# Editing a minibinder against a bacterial PTS sugar transporter subunit IIA

Target sequence: MKLSEIIEQDDIIPELQAEDKAGVLEELAEVICRHEPLLNKKRLVQVLMDRERLGTTGIGDGIAIPHGKIDVLKTPLLSFGRSKKGINYNAIDNKPVHLFFLLVAPENSSGLHLHILARIARLLKNNKFKKGLMEADTEEEIYKIITEADKEISL

Starting minibinder: MTLEELRKKVEKLKEKKIGDEKDYNFLKFMLNAVEYAIKKNGGIVTEEISKILDEIEAIILEILKKQ

Predicted complex (target, then binder):
Amino acid sequence: MKLSEIIEQDDIIPELQAEDKAGVLEELAEVICRHEPLLNKKRLVQVLMDRERLGTTGIGDGIAIPHGKIDVLKTPLLSFGRSKKGINYNAIDNKPVHLFFLLVAPENSSGLHLHILARIARLLKNNKFKKGLMEADTEEEIYKIITEADKEISL
Amino acid sequence: MTLEELRKKVEKLKEKKIGDEKDYNFLKFMLNAVEYAIKKNGGIVTEEISKILDEIEAIILEILKKQ
């Protein structure tokens, strides 16, 4: 599954306004909920926070991959957020997080969300990809960076 | 591949310091093998399959932390 199938340009927040973990999750969840009227933002944020209690998804080096499963979805959905100044997200290295990939998957996805997480993990090993995301000016530019880079990790 | 063989491969991968492209291709192969096992089981995710998926997720997150 390509990332272009699960993220749209309107799911990109070029500059997050939140200052803490709960606020970031609310901002990212809100863009997903605009596209899925059966989703309740409050419930989605709760699912994401419950996952965070098992261990932070702030994986270090300025990156977080918040993720969770919810029963109303039929397909995975992805949103992206950036904070140039960084947000206190309780990351594993205790540094601010600048790049956020929020993944929400169907409860019965049979590991599909793991394929998507592995694709994101592959992208994030590329320093040019991360630098490009930090330097981009618009949501359109960010969208192109993500979708073009994802095309190249097929196979 | 049997579920026992798959579980043994997951254990070996957890012990390895993973970070190269061959490791990502192996993760993709393992995920495809688990999905095949689920399909052969009528789409039912057993507790054993669920544990294997959880371990694969942990491996993916560990790879990310070692950046």

All structures and outcomes here were predictions, with no measured affinities behind them.

## Helix 2 and the target's Leu114 to Arg122 stretch

Design 1 changed binder Glu21 to Trp and Leu31 to Ser, and it underperformed the starting sequence in silico. Glu21 had formed a salt bridge with target Arg122, and Leu31 had rested against target Leu114 and His115. The variant could not be placed reliably, so its contacts were unknown. Losing either the charge pair or the nonpolar cover may have hurt.

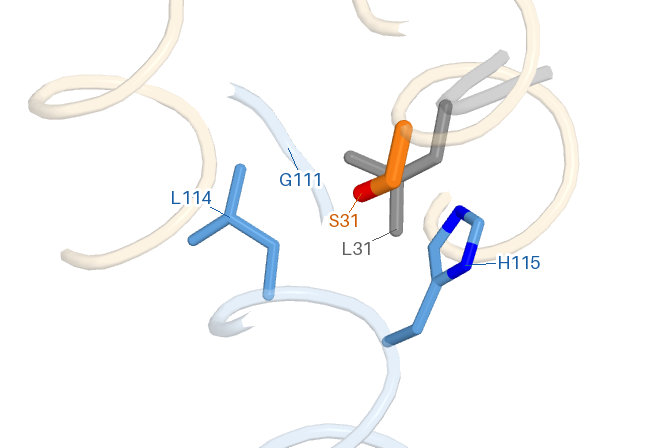
Leu31 to Ser near target Gly111, Leu114 and His115, with the old side chain gray, the new one orange and target residues blue. Throughout, dashed lines are the polar contacts of just the one model drawn; the text follows the consensus of the predictions, so the two can differ.

Design 2, Tyr24 to Trp, came out far ahead in the prediction and became the parent sequence. Tyrosine had lain against target Arg122, whereas tryptophan also reached target Ala121 and Leu155, suggesting that the larger ring covered this surface better. Binder Ile63 gained contact with target Lys125 as binder Gly19 lost its backbone hydrogen bond there. Binder Glu21 gave up its packing against Arg122 but kept the salt bridge.

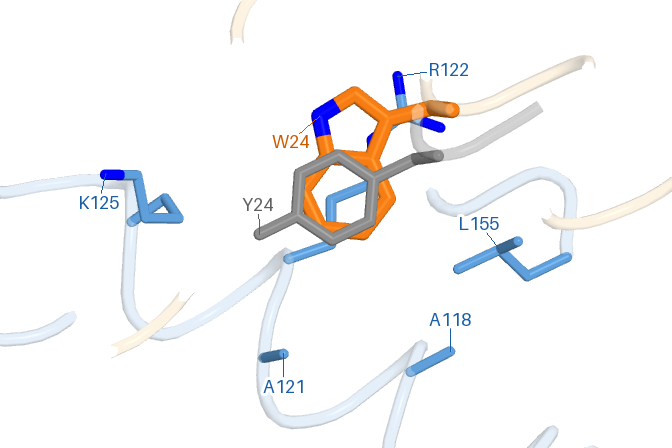
Tyr24 to Trp beside target Ala118, Ala121, Arg122, Lys125 and Leu155.

Design 3 combined Leu31 to Tyr, Ile56 to Arg and Lys65 to Leu, and the calculation strongly disfavored it. In the parent sequence, Leu31 and Ile56 both met target Leu114, while Lys65 lay along target Ile59 and Ile92. No dependable binding arrangement emerged. A bulky ring and a new charge may have been hard to accommodate around Leu114.

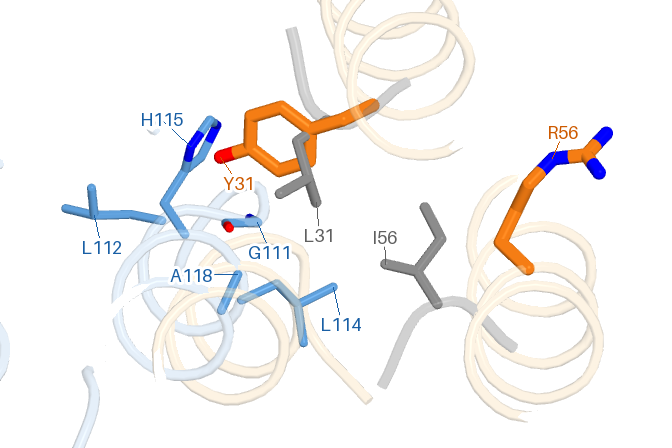
Leu31 to Tyr and Ile56 to Arg, overlaid on the earlier pose near target Leu114, His115 and Ala118.

## Helix 3 and the tail

Design 4, with Leu64 to Tyr and Lys65 to Val, was predicted to be neutral and was not kept. Leu64 had nestled among target Ile59, Ile65, Ala121 and Leu124. Tyrosine retained Ile59 and Leu124 but exchanged the others for target Asp61, Ile63 and Lys125. Valine kept target Ile92 and lost Ile59, which binder Leu61 picked up. Gains and losses apparently balanced.

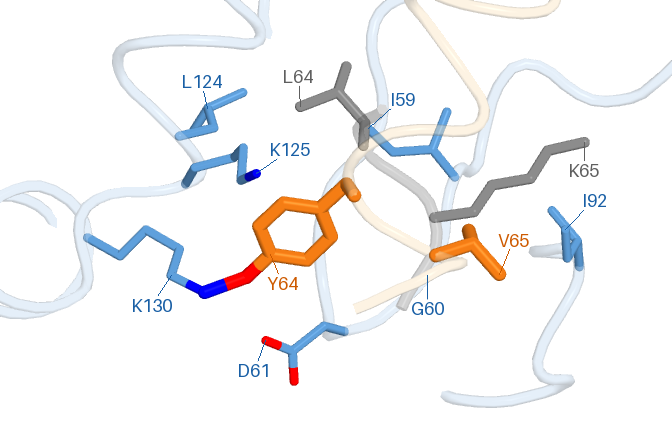
Leu64 to Tyr and Lys65 to Val among target Ile59, Asp61, Ile92, Leu124 and Lys125.

Design 5 changed Asn32 to Asp, Leu53 to Arg and Lys66 to Asn, and came out level with the parent sequence, which stayed. Binder positions 32 and 66 at most grazed the target. Arg53 preserved leucine's contact with target Leu114 and hydrogen-bonded to the backbone of target Ser109. It also approached target Lys69, whose like charge may have offset that bond.

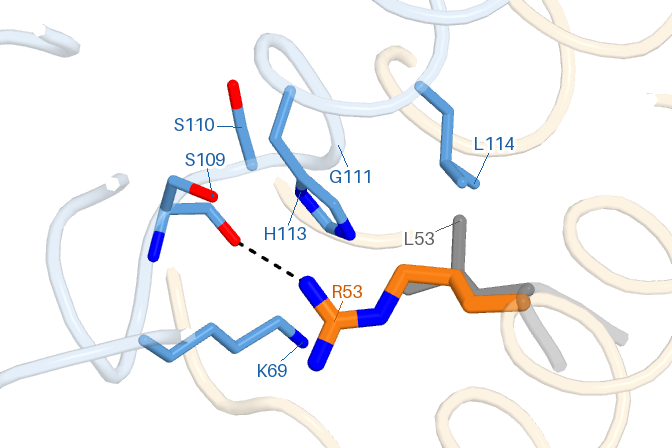
Leu53 to Arg near target Lys69, Ser109, Ser110 and Leu114.

Design 6 carried Lys66 to Asn alone, which was neutral in the calculation and was not retained. Neither side chain held a lasting contact with the target, a likely reason why removing the charge mattered little.

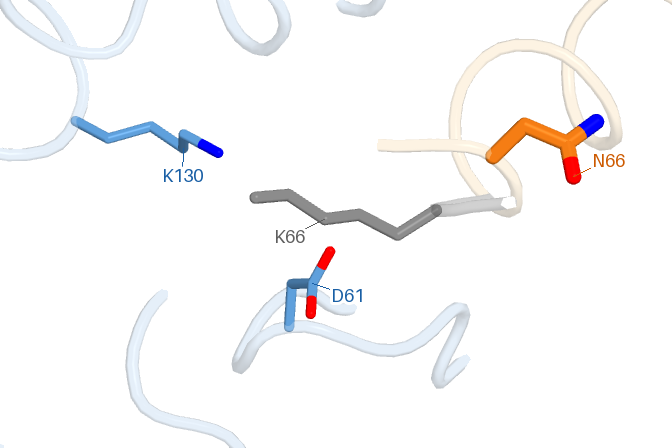
Lys66 to Asn with target Asp61 and Lys130.

## The binder face toward Arg122

Design 7 brought together Trp24 to Glu, Ile56 to Trp and Lys66 to Arg. It tied in silico and did not replace the parent sequence. The binder docked differently: Glu24 held none of tryptophan's contacts, position 56 moved from target Leu114 to Ala118, and position 66 remained free. Trp56 may have compensated, so the tie did not show that Trp24 was dispensable in the original arrangement.

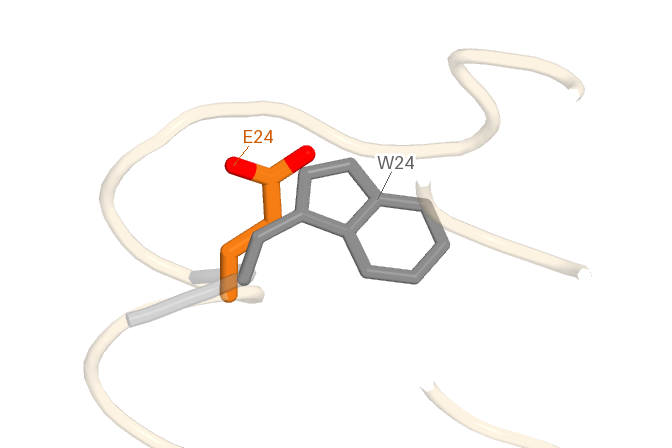
Trp24 to Glu, with the old binder laid onto the new pose and no target residue close enough to draw.

In design 8, Trp24 to Phe, Glu35 to Leu and Leu64 to Val were together predicted to be strongly deleterious. Phe24 met target Arg122 and Lys125 but missed Ala121 and Leu155. Leu35 leaned on target Gly111 and could not replace glutamate's hydrogen bond to target His115. The shorter Val64 no longer reached target Ile65. Any of these losses could have contributed.

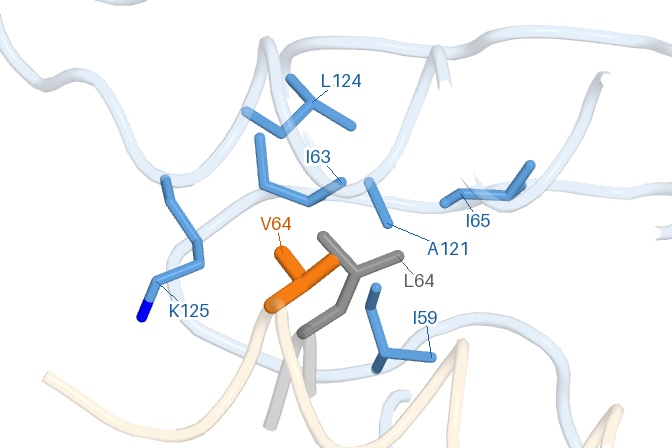
Leu64 to Val among target Ile59, Ile65, Ala121 and Leu124.

Design 9 changed only Glu21 to Ser and came out far behind in the prediction. The short, uncharged serine lost the salt bridge to target Arg122 and found no other stable partner. Binder Ile63 also stopped packing against target Lys125. As a lone edit, this pointed to the charge pair as an important part of the modelled interface.

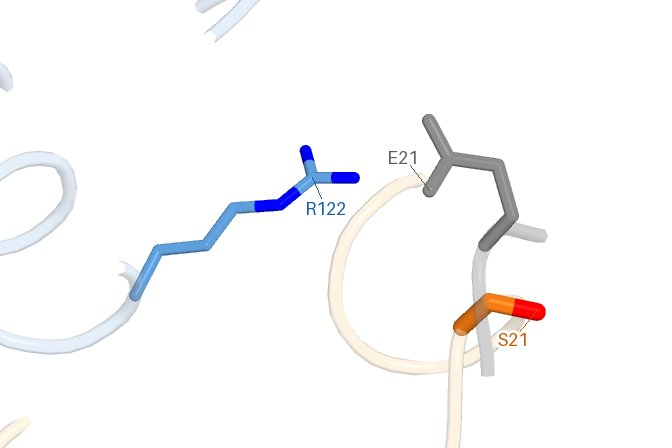
Glu21 to Ser opposite target Arg122.

## Around target His115 and Leu114

Design 10, with Glu35 to Asp and Lys65 to Arg, outperformed the parent sequence in silico and took its place. Asp35 kept the hydrogen bond to target His115, and Arg65 still lay against target Ile59 and Ile92. Binder Glu57 gained packing with target His67, while binder Ile38 eased away from target Ser110. Both edits preserved charge, and the contacts did not clearly explain the gain.

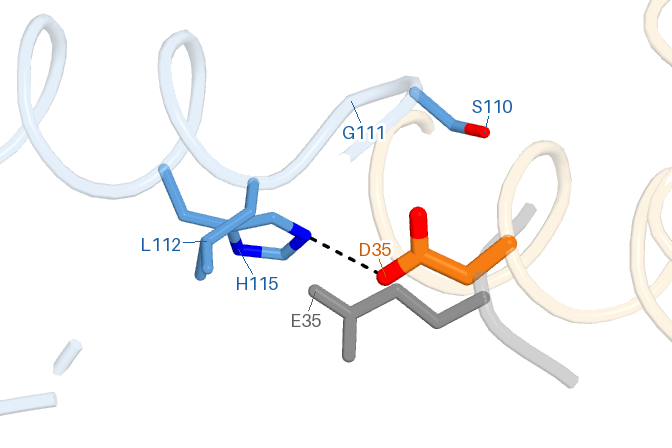
Glu35 to Asp beside target Ser110, Gly111, Leu112 and His115.

Design 11 changed Asp35 to Pro and was disfavored by the calculation. Proline only brushed target Ser110 and lost the hydrogen bond to target His115, although binder Asn32 formed one instead. Among other shifts, binder Trp24 lost target Ala121 and binder Leu53 lost target Leu114. Proline lacks a backbone amide hydrogen and may have distorted helix 2.

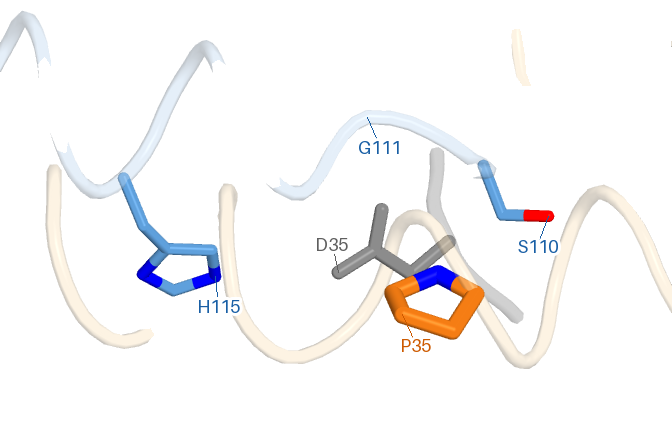
Asp35 to Pro near target Ser110, Gly111 and His115.

Ile60 to Leu, the sole edit in design 12, was predicted to be deleterious. Isoleucine had spanned target Leu114, Leu117 and Ala118, but leucine missed Leu114. New packing of binder Asp35 on target His115 and binder Val45 on target Ser110 did not make up the difference. Since these side chains are isomers, branching probably mattered more than size.

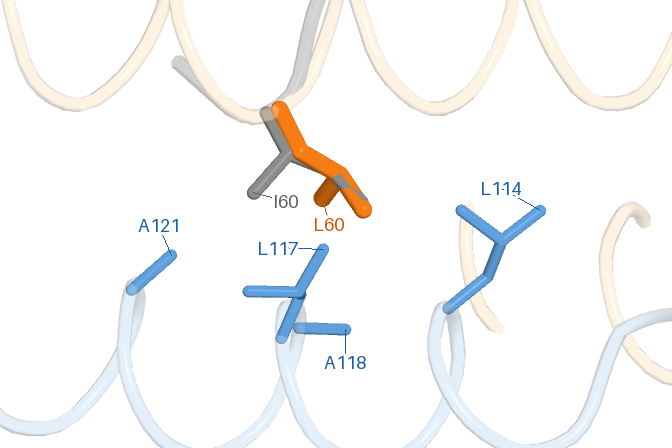
Ile60 to Leu against target Leu114, Leu117, Ala118 and Ala121.

## The tail beside target Ile59 and Asp61

Design 13 changed Ile38 to Gly, Arg65 to Leu and Gln67 to His, and underperformed by a wide margin in silico. The binder shifted, with its Leu65 leaving target Ile92 to sit on target Ile59, Ile65 and His67. The new histidine lost glutamine's hydrogen bond to target Asp61. Binder Asp35 lost its bond to target His115, and binder Leu53 and Ile56 came off target Leu114. Position 38 remained marginal to the interface, though glycine may have loosened its helix.

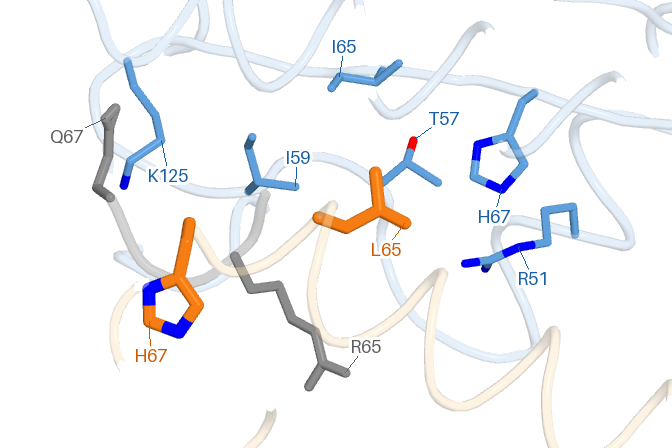
Arg65 to Leu and Gln67 to His, with the old binder laid onto the new pose near target Ile59, Ile65, His67 and Lys125.

Design 14 carried Asp35 to Gly, Ile56 to Ala and Gln67 to Ile, a combination the calculation heavily disfavored. The edits removed side chains that had hydrogen-bonded to target His115 and Asp61 and shortened one that had touched target Leu114. The binder's placement was too uncertain to show which loss mattered.

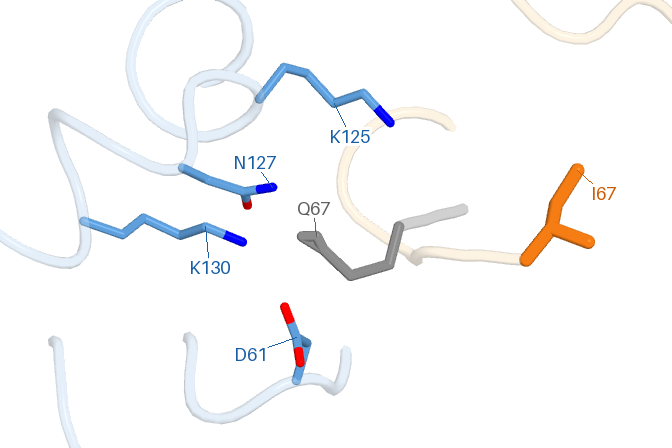
Gln67 to Ile, overlaid on the earlier pose near target Asp61, Lys125, Asn127 and Lys130.

## Helices 2 and 3 along target Ser110 to Lys125

Design 15 paired Leu31 to Phe with Leu61 to Met and fell far behind in the prediction. Phe31 kept target Leu114 and His115 and added Ala118, while Met61 kept target His67 but lost Ile59. Binder Ile60 lost Ala118, binder Leu64 lost target Ile65, and binder Arg65 drew near the similarly charged target Arg51. The ring may have crowded helix 3, though its effect could not be separated from methionine's.

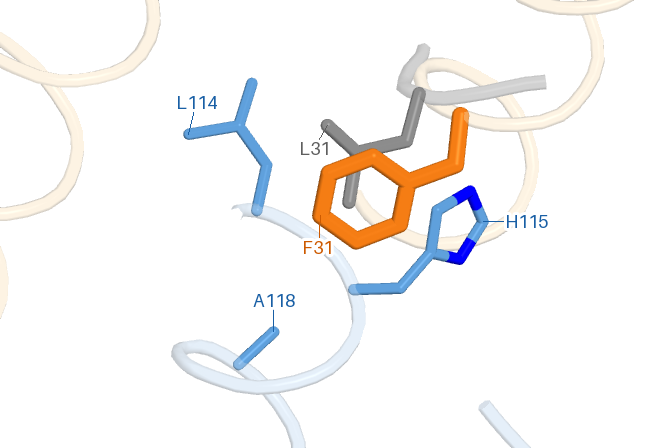
Leu31 to Phe against target Leu114, His115 and Ala118.

In design 16, the edits were Ile38 to Tyr, Leu53 to Ile and Ile60 to Phe, and the set was predicted to be highly deleterious. No trustworthy complex was obtained. Ile60 had fitted against target Leu114, Leu117 and Ala118, where phenylalanine may have been too bulky, but the other edits could also have been responsible.

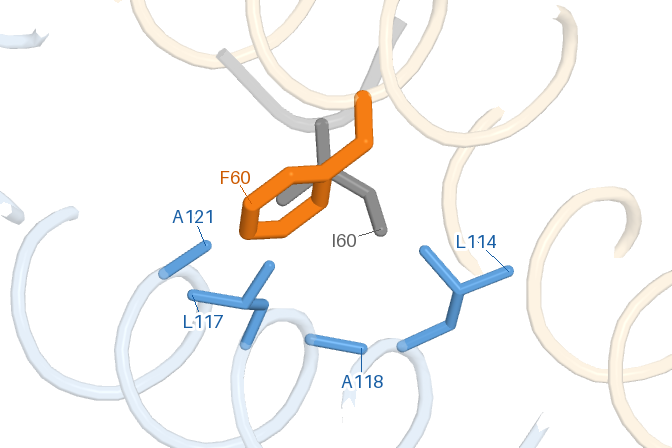
Ile60 to Phe with target Leu114, Leu117, Ala118 and Ala121.

Design 17 changed Leu53 to Gln, Ile63 to Ala and Lys66 to Asn. It was favored by the calculation and became the parent sequence. Gln53 stayed against target Leu114 and added a hydrogen bond to the backbone of target Ser110. Ala63 lost its packing on target Lys125 but kept a backbone hydrogen bond to it, while position 66 lost its own. Binder Ile38 regained Ser110, and binder Ile60 lost Leu114. A hydrogen bond without the charge of the earlier Arg53 was a plausible benefit, but no design isolated it.

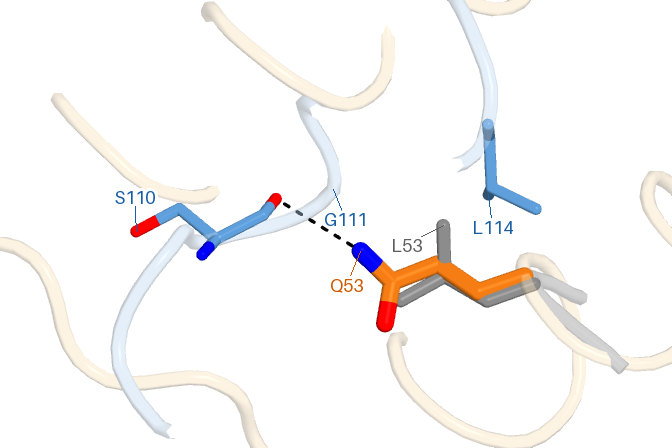
Leu53 to Gln beside target Ser110, Gly111 and Leu114.

Design 18, with Leu31 to Asn, Val45 to Ser and Ile56 to Trp, greatly underperformed in silico. The binder settled in another orientation, where Asn31 and Ser45 had no lasting partners and Trp56 only skimmed target Ala118. Leu31 had covered target Leu114 and His115, and Val45 had met target Ser110, so the polar replacements may have removed useful packing.

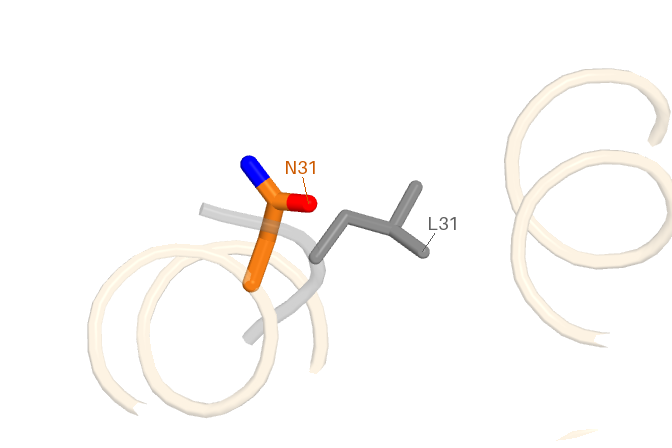
Leu31 to Asn, with the old binder laid onto the new pose and no target residue within drawing range.

Design 19 changed Trp24 to Gln and came out behind in the prediction. Tryptophan had lain across target Ala121, Arg122 and Lys125, whereas glutamine made no persistent contact. The binder again docked differently, as it had with Glu24, suggesting that the ring helped set its orientation.

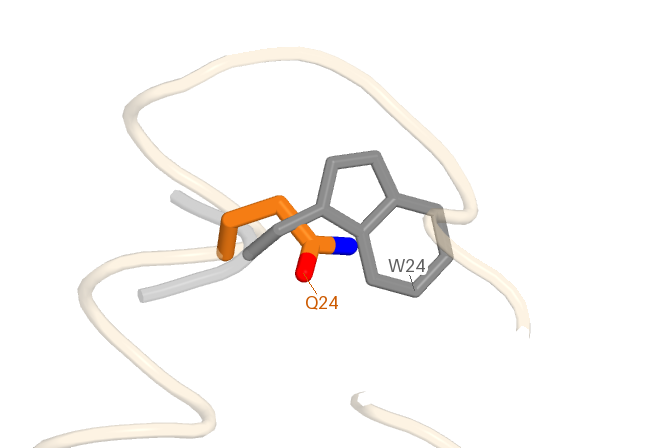
Trp24 to Gln, with the old binder laid onto the new pose and no target residue near enough to show.

## The whole interface

Design 17 was the best overall and came out far ahead of the start, with a confidently predicted interface. It carried Tyr24 to Trp, Glu35 to Asp, Leu53 to Gln, Ile63 to Ala, Lys65 to Arg and Lys66 to Asn.

Final minibinder: MTLEELRKKVEKLKEKKIGDEKDWNFLKFMLNAVDYAIKKNGGIVTEEISKIQDEIEAIILEALRNQ

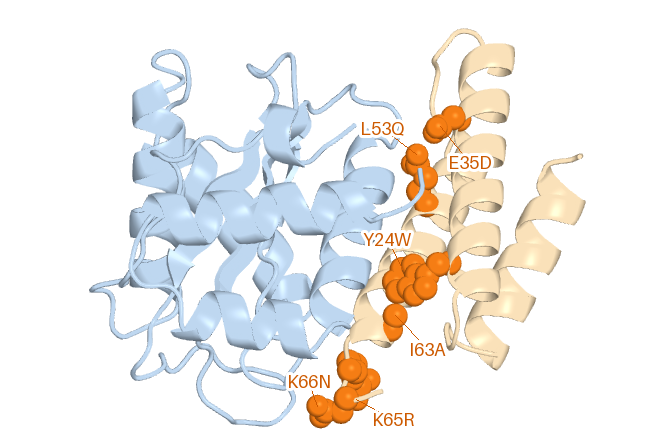
The final complex, with the target pale blue, the binder pale orange and side chains that differ from the start as orange spheres.

The predictions most clearly favored a large aromatic at binder position 24, lying over target Ala121 and Arg122, and an acidic side chain at 21 to pair with that arginine. In the middle they favored aliphatic residues: Leu31 over target Leu114 and His115, Ile60 over target Leu117 and Ala118, and Leu61 on target Ile59. Binder Leu64 filled the patch formed by target Ile59, Ile65, Ala121 and Leu124, although tyrosine was tolerated there alongside Val65.

Around this core, the favored designs placed hydrogen-bonding side chains, with Asp35 facing target His115 and Gln53 facing the backbone of target Ser110, while Arg65 lay on target Ile92. Each arrived with other edits, so its own contribution remained uncertain. Binder Glu57 engaged target Arg51 and His67 but was never edited, and position 66 tolerated change.

The calculations argued against removing the charge at 21, replacing the ring at 24 with glutamine, putting proline at 35 or altering the branching at 60. Every design with an aromatic or small polar residue at 31 also fell behind, though always with other edits present.